Interviewer: This site on Regulator of microtubule dynamics protein 3 mixes greasy side chains with charged and polar groups. How can a binder cover the former and still satisfy the latter?

The target is: CCFPPRYAVLCGQLAEHESIQRRIQSGFSFKEHVDKAIALQPENPMAHFLLGRWCYQVSHLSWLEKKTATALLESPLSATVEDALQSFLKAEELQPGFSKAGRVYISKCYRELGKNSEARWWMKLALELPDVTKEDLALQKDLEELEVILGD

The starting minibinder is: SNPKLQRLKRFVKKFEAGDGSEADIKEMLKIAFKIINKFESEEDAKKMKKLLMKLYNALIEDGKTASPKERAANQTEFARFLLKNAMAIIAKNQ

The two are predicted to dock like this:
Amino acid sequence: CCFPPRYAVLCGQLAEHESIQRRIQSGFSFKEHVDKAIALQPENPMAHFLLGRWCYQVSHLSWLEKKTATALLESPLSATVEDALQSFLKAEELQPGFSKAGRVYISKCYRELGKNSEARWWMKLALELPDVTKEDLALQKDLEELEVILGD
Amino acid sequence: SNPKLQRLKRFVKKFEAGDGSEADIKEMLKIAFKIINKFESEEDAKKMKKLLMKLYNALIEDGKTASPKERAANQTEFARFLLKNAMAIIAKNQ
Repeated sequence: CCFPPRYAVLCGQLAEHESIQRRIQSGFSFKEHVDKAIALQPENPMAHFLLGRWCYQVSHLSWLEKKTATALLESPLSATVEDALQSFLKAEELQPGFSKAGRVYISKCYRELGKNSEARWWMKLALELPDVTKEDLALQKDLEELEVILGD
Repeated sequence: SNPKLQRLKRFVKKFEAGDGSEADIKEMLKIAFKIINKFESEEDAKKMKKLLMKLYNALIEDGKTASPKERAANQTEFARFLLKNAMAIIAKNQ
């Protein structure tokens, strides 16, 4: 038995339209909660990591995804790889080594900004940490790709 | 074997080769609207076309200030989206 992949673009898109709308609204609600957490506890490294991840995800949205958010929620999304990097670096400053995933993201940000020496340095620092969380494991392919691109 | 779908596929290949134009996007949109009108209820068709028009208008507006490479990439992404929508509608009704 096979799951139908999509039973109709417009029928599936109406369901996906509302699912996409809920995911975009959840992203804005998440951002508001992270901003509040930082305001209440500015030295919490997890909150800065979460902000970095949010910024990274937004910076990688396609043109279509960004314009769909505008069309559905009248709420444009904006964040850059530099925004993400600053938040990830803040989390690392507050508690060095608290997150392997954080170091993988820092390496990815530096590579995307054309700073290969820094990317290589943070890749090596990420490799020093064990996989502990689900996100660490989810980023293992990314780390392997960084090793190929950046070398030792 | 659907002639409208085959036309949309040819347009997408044209955009992927870097040869697509705004006129091609407008023609693809007309084809997509015909498919939507044929297979969807009046209410659903209206919602679908409204979203597609908003995205088309954003494509044109962003194109005024985009680099040629950005404009082409955005046009190709929209063209693929139109084809994906059309394919799903037709598949539902086969």

Designer: Every structure and effect here is computationally predicted, with no binding measured. The binder begins with helices 3 and 4 against the target. Each variant is compared with the template, the best design so far, and replacements are always in the binder.

Interviewer: What about K to L at position 54 and F to M at 78?

Designer: K54 rests against target A71, and F78 grazes target W63. The pair is predicted to be neutral and is not kept. The pose shifts, and each new side chain only skims the same partner.

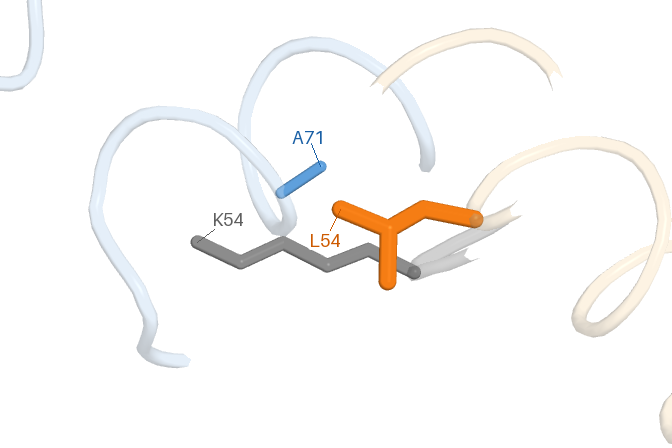
K to L at position 54 beside target A71, with the old side chain gray, the new orange and target residues blue. In every panel, a dashed line is a polar contact in that particular model; the text follows the consensus of the predictions, so the two can differ.

Interviewer: And M to I at position 48 with E to K at 77?

Designer: M48 contacts target L10, while E77 hydrogen-bonds to target S62 and the L64 backbone. The prediction is strongly deleterious. I48 has no stable contact, and K77 only brushes L64, probably because lysine cannot accept hydrogen bonds as glutamate does.

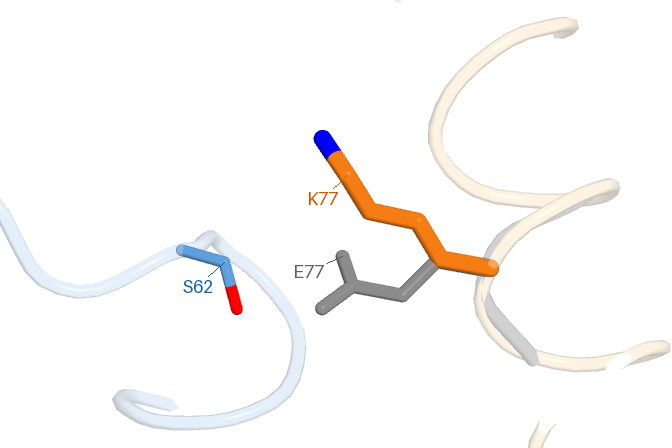
E to K at position 77 near target S62, with the old binder overlaid on the new pose.

Interviewer: G to A at position 20, N to S at 85 and A to V at 86?

Designer: Only N85 reaches the target, grazing its Q13. This variant comes out neutral, so the template stands. S85 skims target C11 and the others remain off the interface, so little seems to change.

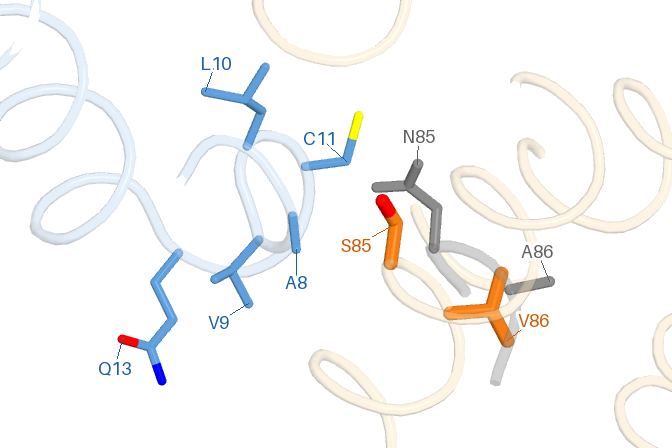
N to S at position 85 and A to V at 86, near target C11 and Q13.

Interviewer: What of N to D at position 85, A to E at 91 and K to R at 92?

Designer: Again, only N85 has even a light contact. The combination is predicted to be beneficial and becomes the template. In a shifted pose, D85 hydrogen-bonds to the target's E16 and H17 backbone and H17 side chain. R92 meets target Q13 and forms a salt bridge with target E18, while E91 has no steady partner. A carboxylate suits backbone NH groups, though no replacement is isolated here.

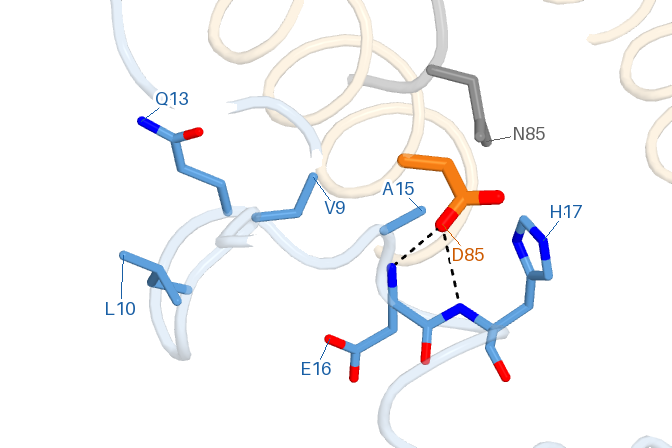
N to D at position 85, with target Q13, E16 and H17.

Interviewer: A to L at position 88?

Designer: A88 touches target A15. This replacement is also beneficial in the model and is carried forward. L88 spans target Q13, A15 and E16, and binder K84 gains a salt bridge to E16. Leucine probably fills space that alanine leaves open.

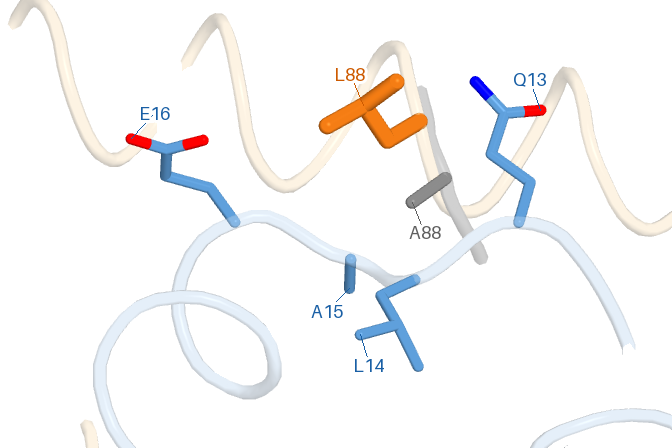
A to L at position 88, with target Q13, A15 and E16.

Interviewer: How about M to E at position 48, L to F at 51 and D to S at 85?

Designer: All three contact target H17, and D85 also holds the adjacent backbone. The predicted effect is deleterious. F51 reaches target H17, T68, A71 and L72, but E48 makes only glancing contact, and S85 lies against target L14. Losing aspartate's hydrogen bonds, along with R92's salt bridge, may outweigh the added packing.

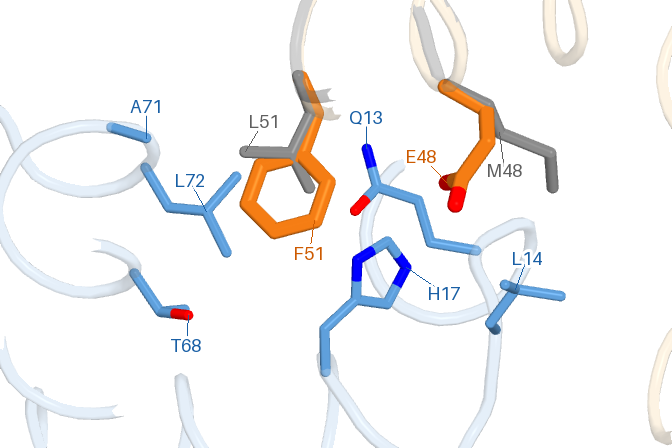
L to F at position 51 and M to E at 48 near target H17, T68 and A71, with the old binder overlaid on the new pose.

Interviewer: M to D at position 48?

Designer: M48 leans on target H17. The replacement is predicted to be deleterious. D48 hydrogen-bonds to that histidine, but binder K54 loses a salt bridge to target E74, and binder L55 and D85 lose some packing. The new bond apparently does not compensate.

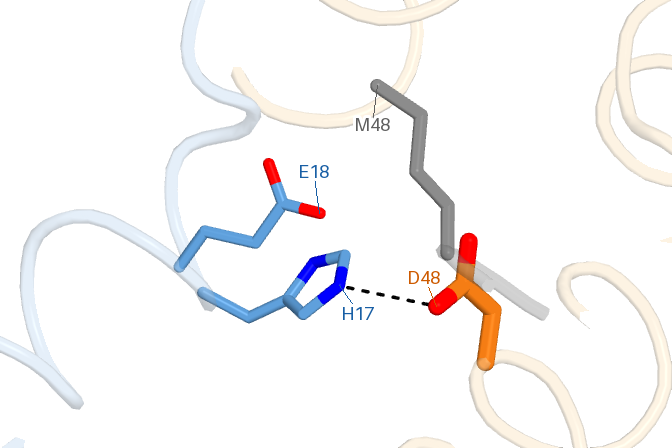
M to D at position 48, with target H17 and E18.

Interviewer: M to R at position 48, F to M at 81 and E to A at 91?

Designer: In the template, M48 touches target H17, F81 covers target E16, H17, I20 and L64, and E91 hydrogen-bonds to target Q13. This set is deleterious in the prediction. R48 bonds to H17 and pairs with target E18, but M81 retains only E16 and L64, and A91 loses contact. Removing the broad aromatic ring may be the cost.

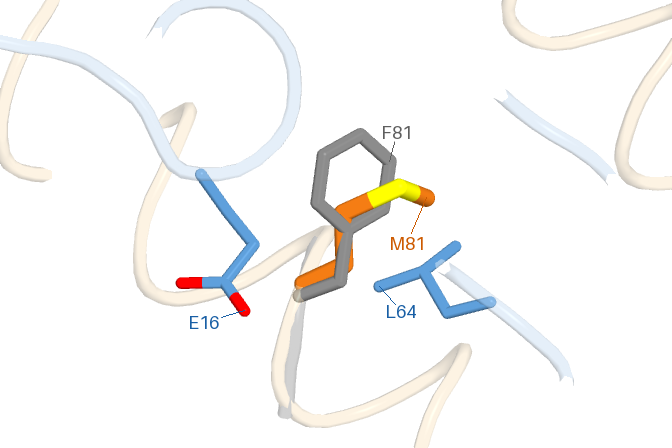
F to M at position 81 near target E16 and L64, with the old binder overlaid on the new pose.

Interviewer: What happens with L to A at position 51, D to Y at 62 and K to E at 84?

Designer: L51 contacts target H17, D62 bonds to target W63 and K67, and K84 pairs with target E16. Together they are predicted to be strongly deleterious. No reliable binding arrangement emerges, so contacts cannot explain it, although disrupted charge pairing is plausible.

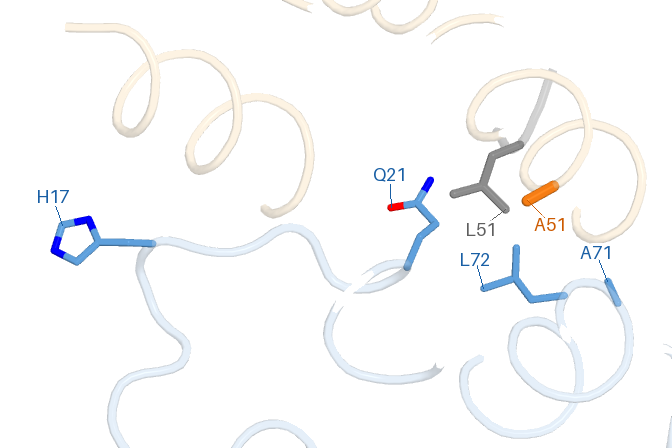
L to A at position 51, with target H17, Q21, A71 and L72.

Interviewer: M to D at position 48 with L to Y at 51?

Designer: Both old residues sit against target H17. The pair is predicted to be beneficial and enters the template. D48 hydrogen-bonds to H17, while Y51 contacts target H17, Q21, T68 and A71, hydrogen-bonding to T68. Since D48 alone is deleterious, tyrosine probably makes the difference by bridging the target's helices. Whether it needs D48 is untested.

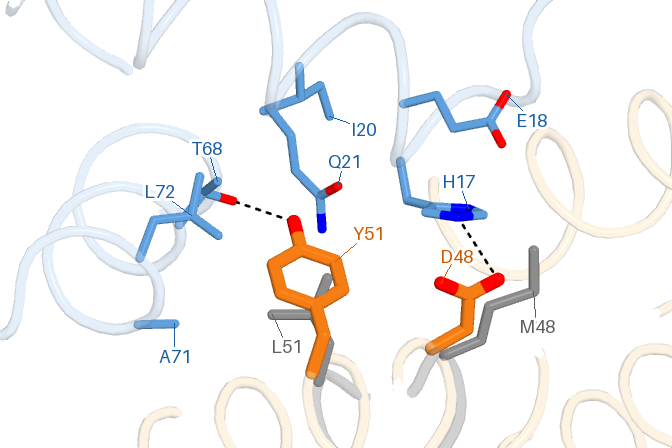
L to Y at position 51 and M to D at 48, with target H17, Q21, T68 and A71.

Interviewer: D to N at position 85 and R to K at 92?

Designer: D85 holds target E16 and H17, and R92 pairs with target E18. Restoring the starting residues is strongly deleterious in the model. N85 bonds instead to the target's A15 and E16 backbone, K92 merely brushes target Q13, and binder D48 loses H17. Even similar side chains seem unable to preserve this network.

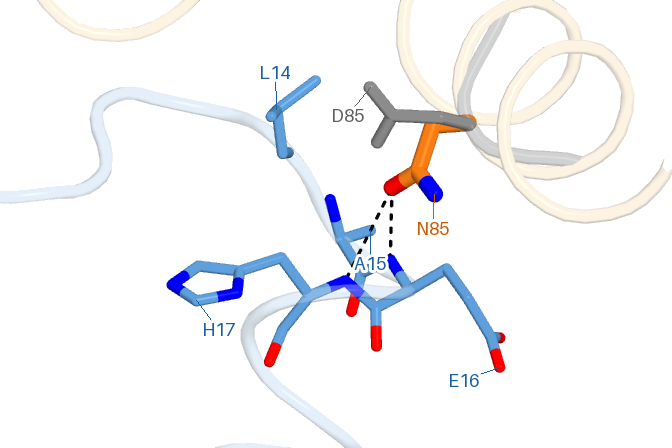
D to N at position 85 near target A15, E16 and H17, with the old binder overlaid on the new pose.

Interviewer: And Y to N at position 51 with F to S at 81?

Designer: Both rings touch target H17, with Y51 extending to target T68 and F81 to target L64. The prediction is deleterious. The pose moves, N51 meets target L72, and S81 hardly reaches H17 or L64. Small polar residues probably cannot span this surface.

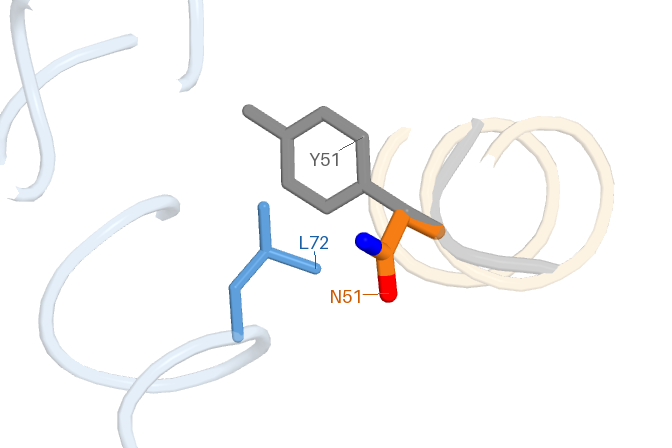
Y to N at position 51 near target L72, with the old binder overlaid on the new pose.

Interviewer: R to Y at position 92?

Designer: R92 makes the salt bridge to target E18. This replacement alone is predicted to be strongly deleterious. Y92 only grazes target V9, the pose shifts, and binder D48 and Y51 lose target H17 and Q21, respectively. The charge pair likely helps position the whole binder.

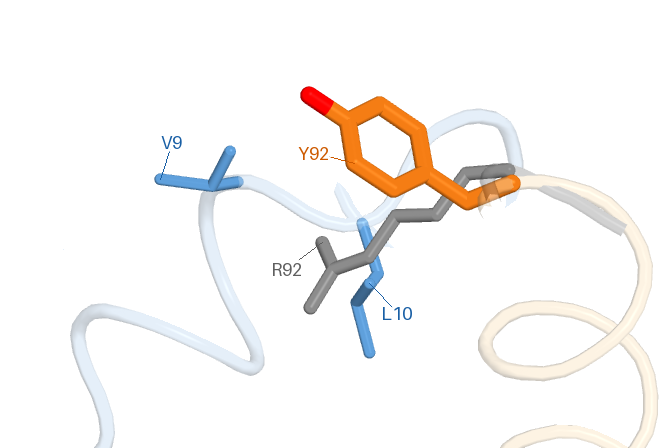
R to Y at position 92 near target V9 and L10, with the old binder overlaid on the new pose.

Interviewer: Y to M at position 51 and L to A at 88?

Designer: Y51 bridges target H17 and T68, and L88 covers target A15 and E16. The computed effect is strongly deleterious. M51 touches only target A71 and L72, A88 keeps only A15, and binder D48 sits near the like charge of target E18. Lost packing and repulsion may both contribute.

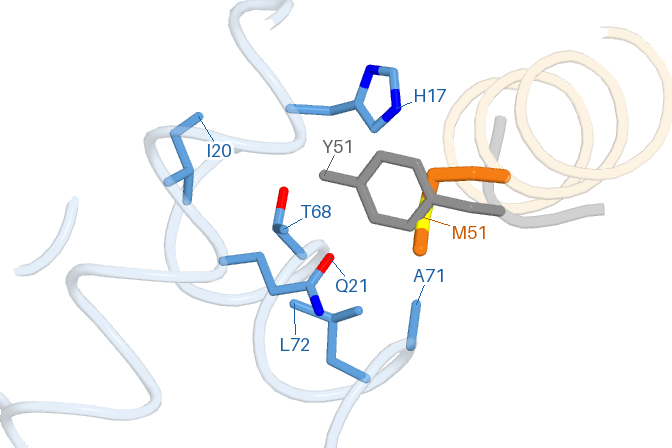
Y to M at position 51, with target H17, T68, A71 and L72.

Interviewer: E to N at position 77?

Designer: E77 bonds to target S62 and the L64 backbone. The replacement is predicted to be strongly deleterious, leaving no trustworthy pose to inspect. Since the lysine variant also suffers, glutamate's reach and charge probably matter.

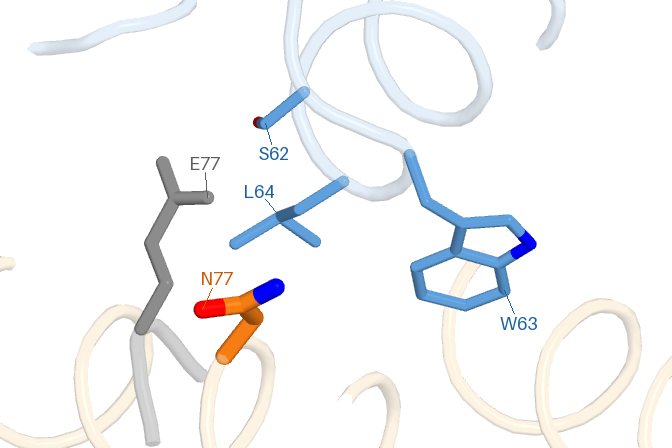
E to N at position 77, with target S62, W63 and L64.

Interviewer: Which design is best overall?

Designer: The one carrying D48, Y51, D85, L88, E91 and R92, predicted to be far better than the start, with a confidently modelled interface. Its sequence is: SNPKLQRLKRFVKKFEAGDGSEADIKEMLKIAFKIINKFESEEDAKKDKKYLMKLYNALIEDGKTASPKERAANQTEFARFLLKDAMLIIERNQ

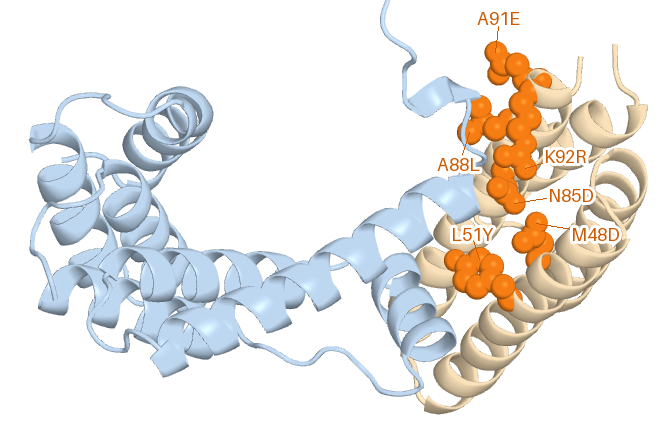
The final complex, with the target pale blue, the binder pale orange and side chains that differ from the start as orange spheres.

Interviewer: So what does this target want from a binder?

Designer: The predictions favor carboxylates at binder positions 77 and 85, glutamate for the target's S62 and L64 backbone and aspartate for its E16 and H17, plus arginine at 92 for its E18. For packing, they favor leucine at 88, tyrosine at 51 and probably phenylalanine at 81. Binder D62 and K84 complement target K67 and E16, though neither is tested alone. They argue against removing these charges, shrinking the packing residues, or introducing aspartate at 48 without tyrosine at 51.